A binder at this site on bacterial L-lysine cyclodeaminase faced a mixed chemical problem. Helices presented charged arginine and glutamate side chains beside nonpolar valine and leucine, while a neighboring strand offered backbone groups for hydrogen bonding. All structures and binding effects described here came from computation, and none was tested by experiment.

Target sequence: MQTKVLCQRDIKRILSVVGRDVMMDRLISEVHAGFARLGRGETDEPPPRTGFARGGDVPGVIEFMPHRASGIGVTMKTVSYSPQNFERFNLPTIVGTVSRLDDDSGSMVALADAATITAMRTGAVAAVATRLLARPGSTTLALIGAGAQAVTQAHALSRVLPLERILISDIKAEHAESFAGRVAFLELPVEVTDAATAMATADVLCTVTSVPVGGGPVVPAEPRQAHLHVNGIGADEQGKTELPKALLDDAFICVDHPGQARAEGEFQQLPDRELGPSLADLCAAPEIAAPHPERLSVFDSTGSAFADHIALDVLLGFADELGLGHKMSIESTPEDVLDPYSL

Starting minibinder, 92 residues: GILERITLKADDADELRELLREVKKKHPDITEDDIDDQPDYVRNFGQPPGERFQSGNAVKSADGKTVTMYIFVLTRENGKLVLNIKISEKPL

Here is the predicted structure of the unmutated complex.
Amino acid sequence: MQTKVLCQRDIKRILSVVGRDVMMDRLISEVHAGFARLGRGETDEPPPRTGFARGGDVPGVIEFMPHRASGIGVTMKTVSYSPQNFERFNLPTIVGTVSRLDDDSGSMVALADAATITAMRTGAVAAVATRLLARPGSTTLALIGAGAQAVTQAHALSRVLPLERILISDIKAEHAESFAGRVAFLELPVEVTDAATAMATADVLCTVTSVPVGGGPVVPAEPRQAHLHVNGIGADEQGKTELPKALLDDAFICVDHPGQARAEGEFQQLPDRELGPSLADLCAAPEIAAPHPERLSVFDSTGSAFADHIALDVLLGFADELGLGHKMSIESTPEDVLDPYSL
Amino acid sequence: GILERITLKADDADELRELLREVKKKHPDITEDDIDDQPDYVRNFGQPPGERFQSGNAVKSADGKTVTMYIFVLTRENGKLVLNIKISEKPL
Repeated sequence: MQTKVLCQRDIKRILSVVGRDVMMDRLISEVHAGFARLGRGETDEPPPRTGFARGGDVPGVIEFMPHRASGIGVTMKTVSYSPQNFERFNLPTIVGTVSRLDDDSGSMVALADAATITAMRTGAVAAVATRLLARPGSTTLALIGAGAQAVTQAHALSRVLPLERILISDIKAEHAESFAGRVAFLELPVEVTDAATAMATADVLCTVTSVPVGGGPVVPAEPRQAHLHVNGIGADEQGKTELPKALLDDAFICVDHPGQARAEGEFQQLPDRELGPSLADLCAAPEIAAPHPERLSVFDSTGSAFADHIALDVLLGFADELGLGHKMSIESTPEDVLDPYSL
Repeated sequence: GILERITLKADDADELRELLREVKKKHPDITEDDIDDQPDYVRNFGQPPGERFQSGNAVKSADGKTVTMYIFVLTRENGKLVLNIKISEKPL
């Protein structure tokens, strides 16, 4: 029994052959189709993620994000957010792996780098939500937070909207100033603004900050466009929110993961409010579940292992088509299954 | 379609690396990482007889219309390292 391993080099080779636009378009398409199947009850519900928050000398989290597709496999993303990684180890803030276990045998059939696909699938999920909720002719995107997630948010949204410009805001001016270079491939004008100007101007706004627990909101509730669509990406931990409660009170709110939203999303701020349609509900039946596109809408994203399951399928599909990846035997196959030393 | 099949036989990882460098002269898209992966994997992991290690590389043509695929299969046969390289091309 062999495990297929996709390392950084394999991901780079897939991207160099296929291109980032083709990869993102495939992710958006497969996420949309997959969440529609989830909304129709045609696949298993993802359980809430679990993990270990670290404090004191080593802040951040290590998380375990499982999804079981009965009869196919179990996908597990093991991922960490470690904000001191660059300073201390010259490593990215987010590192991790995603694996696939066969649902019949439990044997590991795939193991892949998760860093790039986490950023891309997070953008793709927001793009699906935005395509269903935002005014279709939206041209102005604002991003609050200019880190790595902002790059893939801008990329994914450019694939589903006729964007004409990007407004970028970050409390660290050097991050906002360097953003235009990081998204130069989009060939869109980028303007650095403050958060209030971004809020007042945007058709679509994404919050993608690393605001600490208790540190929000990162935008004012007003002034804003009446039709504004907001993607709240940074709220992913108890006590961590980015959006003002007054904005949420007025909004139609769609969540990516109903089981996580009250504990880890913007919905933490709304304990008495019933959850509305999920992203899966919207994908399955938008004519019933979606609000009028001129209404204020918020997509409350905490991160779903179902999206990681889909993203791994996309990567494995390209890898198989291109002959990429390493196949190796990791797990033991003893001569006598009753004798663990019979290797 | 298949452009070329190459079989290399070596007594150890260092000999295999030397043979791969000769192949790279004719096939420059084979990278130093591709060369290092094969012999360093075997040397570092101590593979048992009959074990397989497969890896690959894929390179888009200058005009963007085709991809050249390199599939490397390393085995151990009769005490020797055997690396099979399949080079093929297909439309994108």

In the starting model, the binder's second strand ran along the site. Its Q54 paired backbone to backbone with target K327, F53 and S55 lay against target H326, N57 hydrogen-bonded to target R13, and A58 rested on target L324. From the binder's second helix, D34 and D37 formed salt bridges with target R9. Binder K60, V67, M69, I71 and L92 covered the patch made by target V17, L322 and G323. Every swap below was made in the binder, on whichever design was then the running best.

The first design carried F53G, and predicted affinity fell sharply. The phenylalanine, on the second strand, had lain against target H326; with glycine there, the binder could not be placed reliably on the target. Glycine removed the aromatic surface and also loosened the backbone next to the strand pairing, and either could have accounted for the loss. The starting design remained the running best.

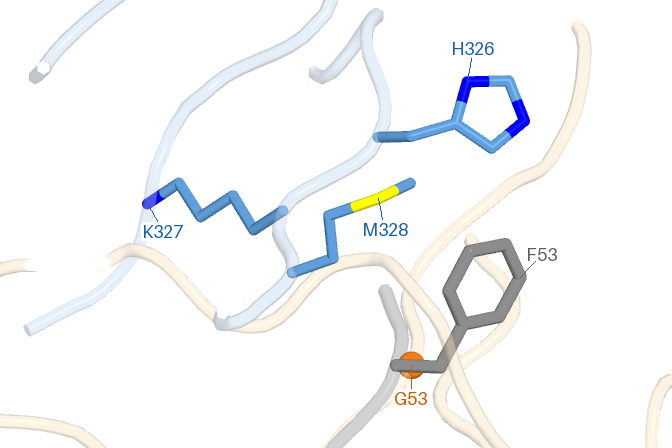
F53G is shown near target H326, K327 and M328, with the old side chain in gray, the new one in orange and target residues in blue. Dashes in these pictures mark polar contacts in a single prediction; a bond that most other predictions lack is treated as absent in the text.

L92M was predicted to improve binding. Leucine and methionine at the binder's C-terminus both packed against target V17, though the longer, unbranched methionine may have adapted better to that small nonpolar surface. Elsewhere, binder D33 came to rest against target R9 while D34 lost its salt bridge to that arginine, so the gain need not have been purely local. This design became the running best.

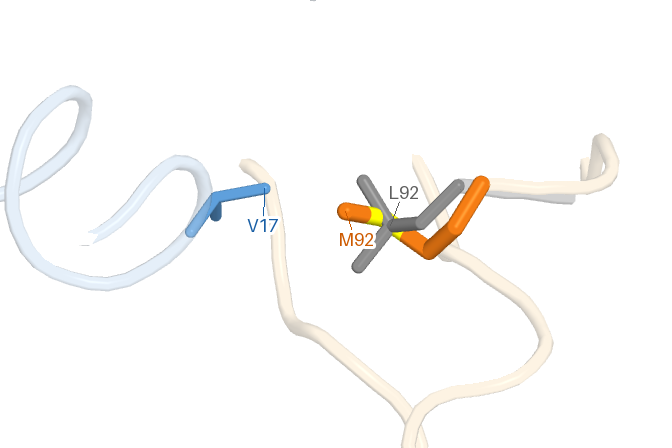
L92M is shown beside target V17.

At the same position, M92I was predicted to impair binding. Where methionine had packed against target V17, isoleucine only grazed it. Binder D37 also lost its hydrogen bond to target H326, although D34 recovered its salt bridge with target R9 and K60 gained contacts with target V17 and the backbone of S16. The order of methionine, then leucine, then isoleucine suggested that reach and flexibility mattered, with branching near the backbone least suitable. M92 stayed.

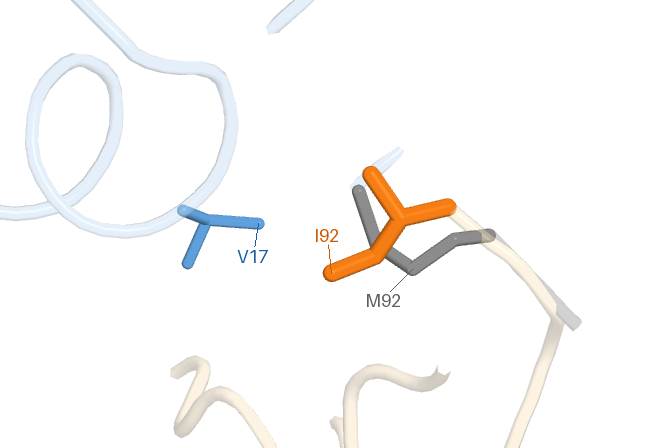
M92I is shown beside target V17.

The calculation strongly disfavored D37W/Q54Y. Binder D37 had linked the helical and strand parts of the site, through a salt bridge to target R9 and a hydrogen bond to target H326, while Q54 had paired with and packed against target K327. The variant had no dependable binding geometry. Tryptophan could not replace the negative charge, and tyrosine, though still capable of backbone pairing, may have crowded the strand. Their effects could not be separated, and neither was kept.

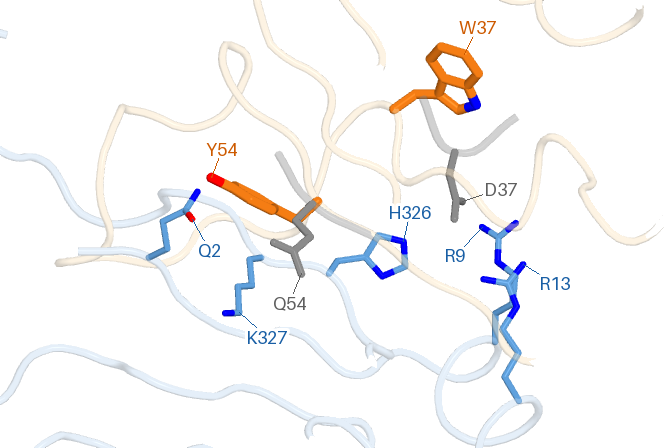
D37W and Q54Y are shown with target Q2, R9, R13, H326 and K327.

With D33E/P49Q/M92Y, predicted affinity dropped steeply. Binder D33 had packed against target R9 and formed a salt bridge with it, M92 had covered target V17, and the loop residue P49 had made no lasting contact. The new complex was too uncertain for contacts to be read. A longer acid, a looser loop or a bulky ring at the terminus could each have been responsible, and the running best was unchanged.

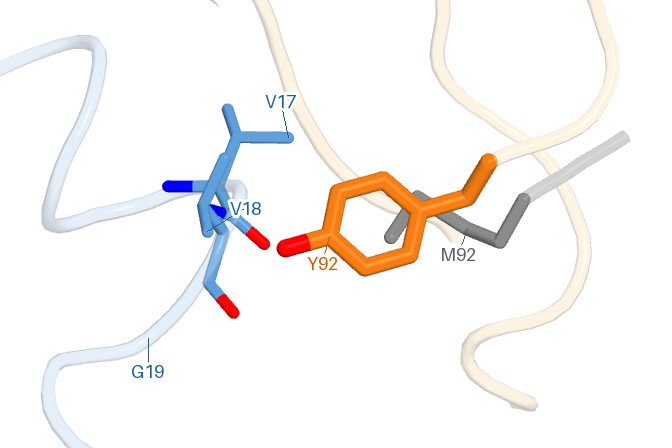
M92Y is shown with target V17, V18 and G19.

F45V/E51A/A58P was predicted to be very harmful. Binder A58 had sat on target L324 and E51 had hydrogen-bonded to target S329, whereas F45 had no regular partner on the target. No convincing arrangement emerged for the variant. Proline was a plausible culprit, since it lacks a backbone NH and fits poorly within a strand, but it was never tried alone. All three swaps were dropped.

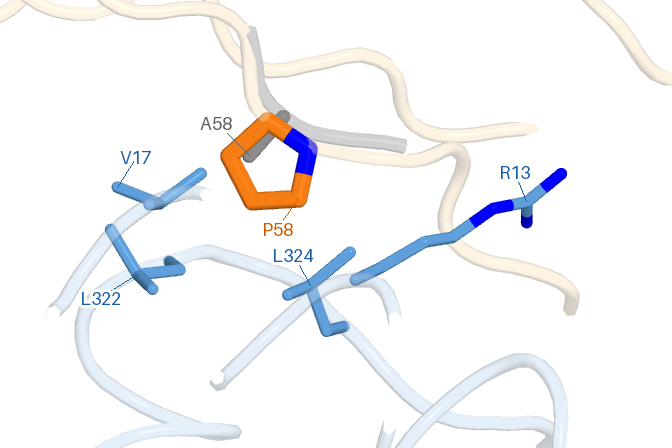
A58P is shown among target R13, V17, L322 and L324.

D33Y/F53L/K90R was predicted to impair binding severely. The swaps removed the acid facing target R9, replaced the ring lying on target H326 and M328, and altered the fourth-strand lysine that hydrogen-bonded to the backbone of target E321. The model could not settle how this design bound. Arginine could in principle have donated a similar hydrogen bond, which made the lost charge and ring likelier causes, though only by inference. The design was discarded.

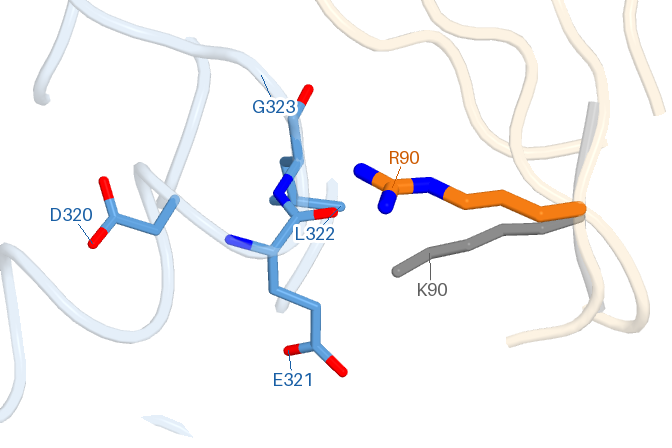
K90R is shown with target D320, E321, L322 and G323.

Predicted affinity fell a long way with D34N/A58G/K90F. In the running best, binder D34 formed a salt bridge with target R13, A58 touched target L324, and K90 reached the backbone of target E321. Each swap removed the feature involved: a negative charge, a methyl group and a side-chain hydrogen-bond donor. With no trustworthy placement for the variant, the loss could not be apportioned, and L92M remained the only swap carried forward.

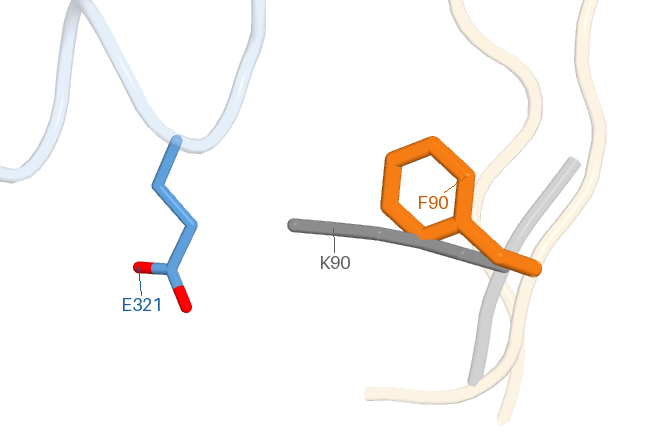
K90F is shown next to target E321.

R52E/S88T was favored by the calculation. Binder residue 52, in a loop, hydrogen-bonded through its backbone to target Q2 before and after the charge reversal. Residue 88, on the fourth strand, had no persistent target contact in either form. The contacts therefore did not explain the gain, although threonine's preference for strands may have helped the fold. Both swaps joined the running best.

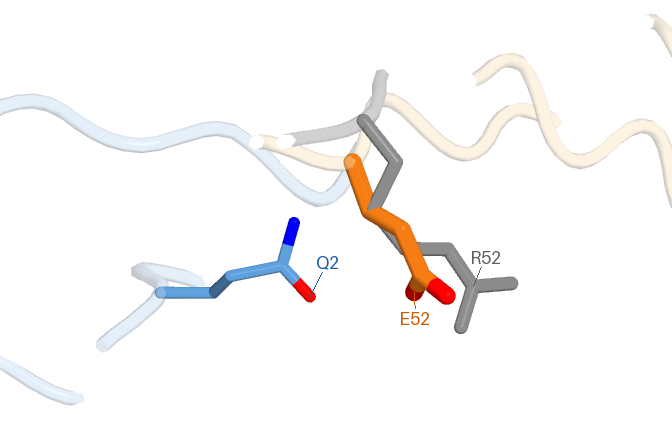
R52E is shown beside target Q2.

F53L/S55D/V59I brought a large fall in predicted affinity. Leucine at binder position 53 kept the contact with target M328 but lost that with H326, and residue 59 only brushed target V17 as either valine or isoleucine. The new D55 still packed on target H326 and added a hydrogen bond to it and a salt bridge to target R9, but it also sat near the like charge of target D10. Meanwhile, binder D33 lost its salt bridge to target R9, and binder T31 and D37 lost their hydrogen bonds to target R13 and H326, respectively.

The added acid may have competed for partners that the second helix already served. The missing ring was another candidate, since every design that replaced F53 fared badly in the predictions. None of these swaps was retained.

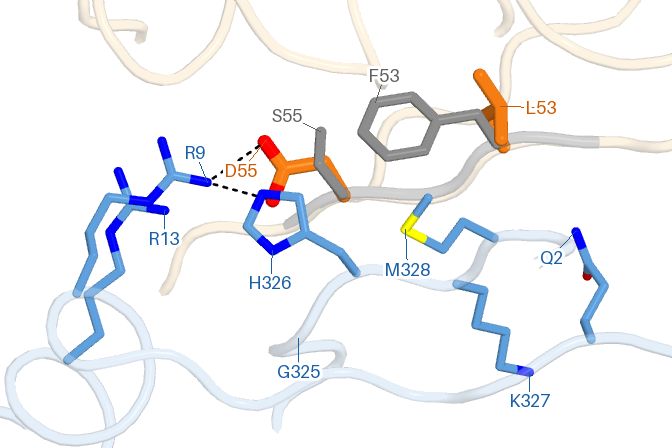
F53L and S55D are shown with target residues including R9, R13, H326 and M328.

Predicted affinity rose with K9E/Q47L/E51D. Binder positions 9, on the first strand, and 47, in a loop, had no consistent target contact before or after, and either acid at 51 only skimmed target S329. A more negative binder might have suited the site's arginines at long range, but no direct contact accounted for the result. All three swaps were carried forward.

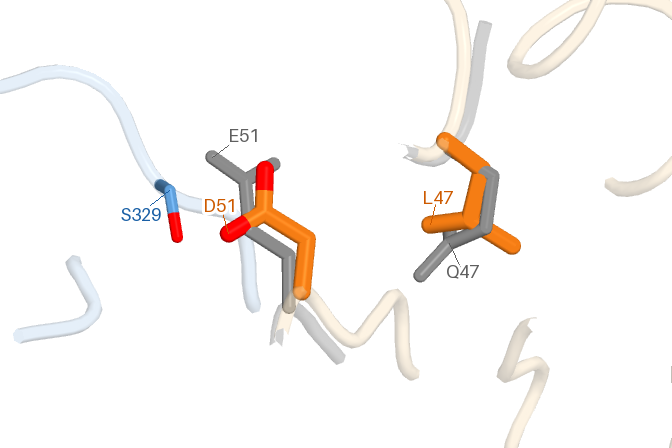
Q47L and E51D are shown with target S329.

I2V was predicted to be harmless, with no clear benefit. Neither isoleucine nor the slightly smaller valine engaged the target from this position on the binder's first strand, and both are branched residues well suited to strands. The running best kept I2.

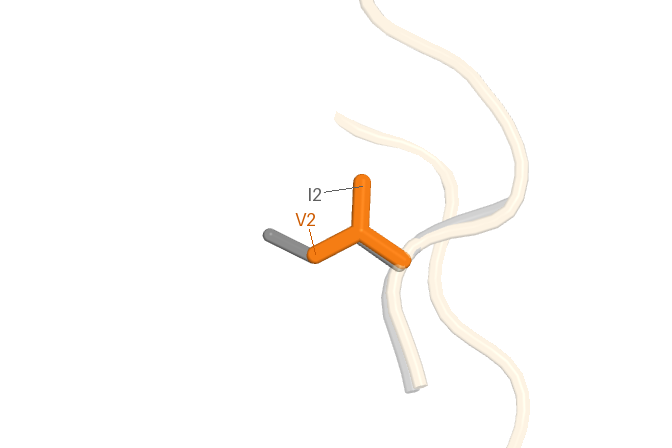
I2V is shown with no target residue close enough to be drawn.

The combination I2V/P39T was predicted to be helpful. Neither position held a stable target contact before or after. Because I2V alone had made little difference, the gain pointed to P39T, by itself or together with the valine. Residue 39 lay in the binder's second helix, and replacing proline may have eased the segment carrying D33, D34 and D37, though the contacts gave no direct evidence of that. This design became the running best.

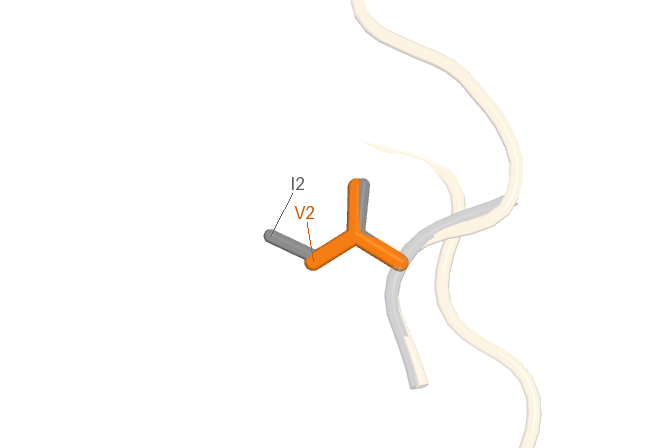
I2V is shown in the I2V/P39T design, with no target residue within drawing distance.

E52K left predicted affinity essentially unchanged. The backbone hydrogen bond to target Q2 persisted with lysine, as it had with glutamate and arginine. Charge at this position thus seemed to matter little, which argued against crediting the earlier R52E/S88T gain simply to a negative side chain. E52 stayed.

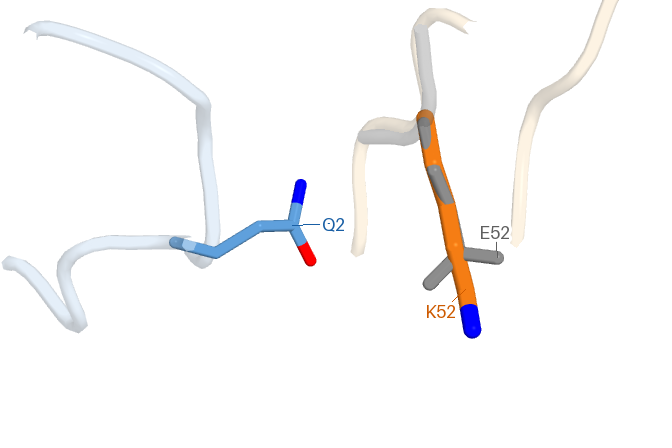
E52K is shown beside target Q2.

The best design overall carried I2V/K9E/P39T/Q47L/E51D/R52E/S88T/L92M. It was predicted to bind far better than the start, and its interface was modeled with confidence.

Final sequence: GVLERITLEADDADELRELLREVKKKHPDITEDDIDDQTDYVRNFGLPPGDEFQSGNAVKSADGKTVTMYIFVLTRENGKLVLNIKITEKPM

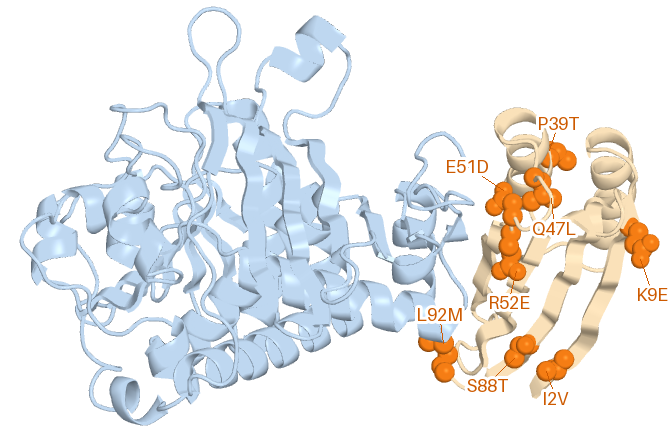
The whole final complex is shown with the target in pale blue, the binder in pale orange and the side chains that differ from the start as orange spheres.

Taken together, the predictions favored a binder whose second strand paired with target K327 through the backbone of Q54, with an aromatic F53 over target H326 and M328 and a small A58 on target L324. Binder acids D33 and D37 met target R9, while D34, T31 and N57 engaged target R13. Nonpolar V67, M69 and I71 covered target L322 and G323, K90 donated a hydrogen bond to the backbone of target E321, and a flexible methionine at 92 suited target V17 best. Of these preferences, only those at 53 and 92 were established by single swaps; the rest came from modeled contacts or combined swaps.

The calculation disfavored removing the ring at 53 or placing isoleucine at 92. It also disfavored designs that stripped acids from the second helix, added an acid at 55 near target D10, or put proline or glycine into the second strand. Apart from L92M, the predicted gains came from positions whose side chains had little or no contact with the target, with the central interface left intact.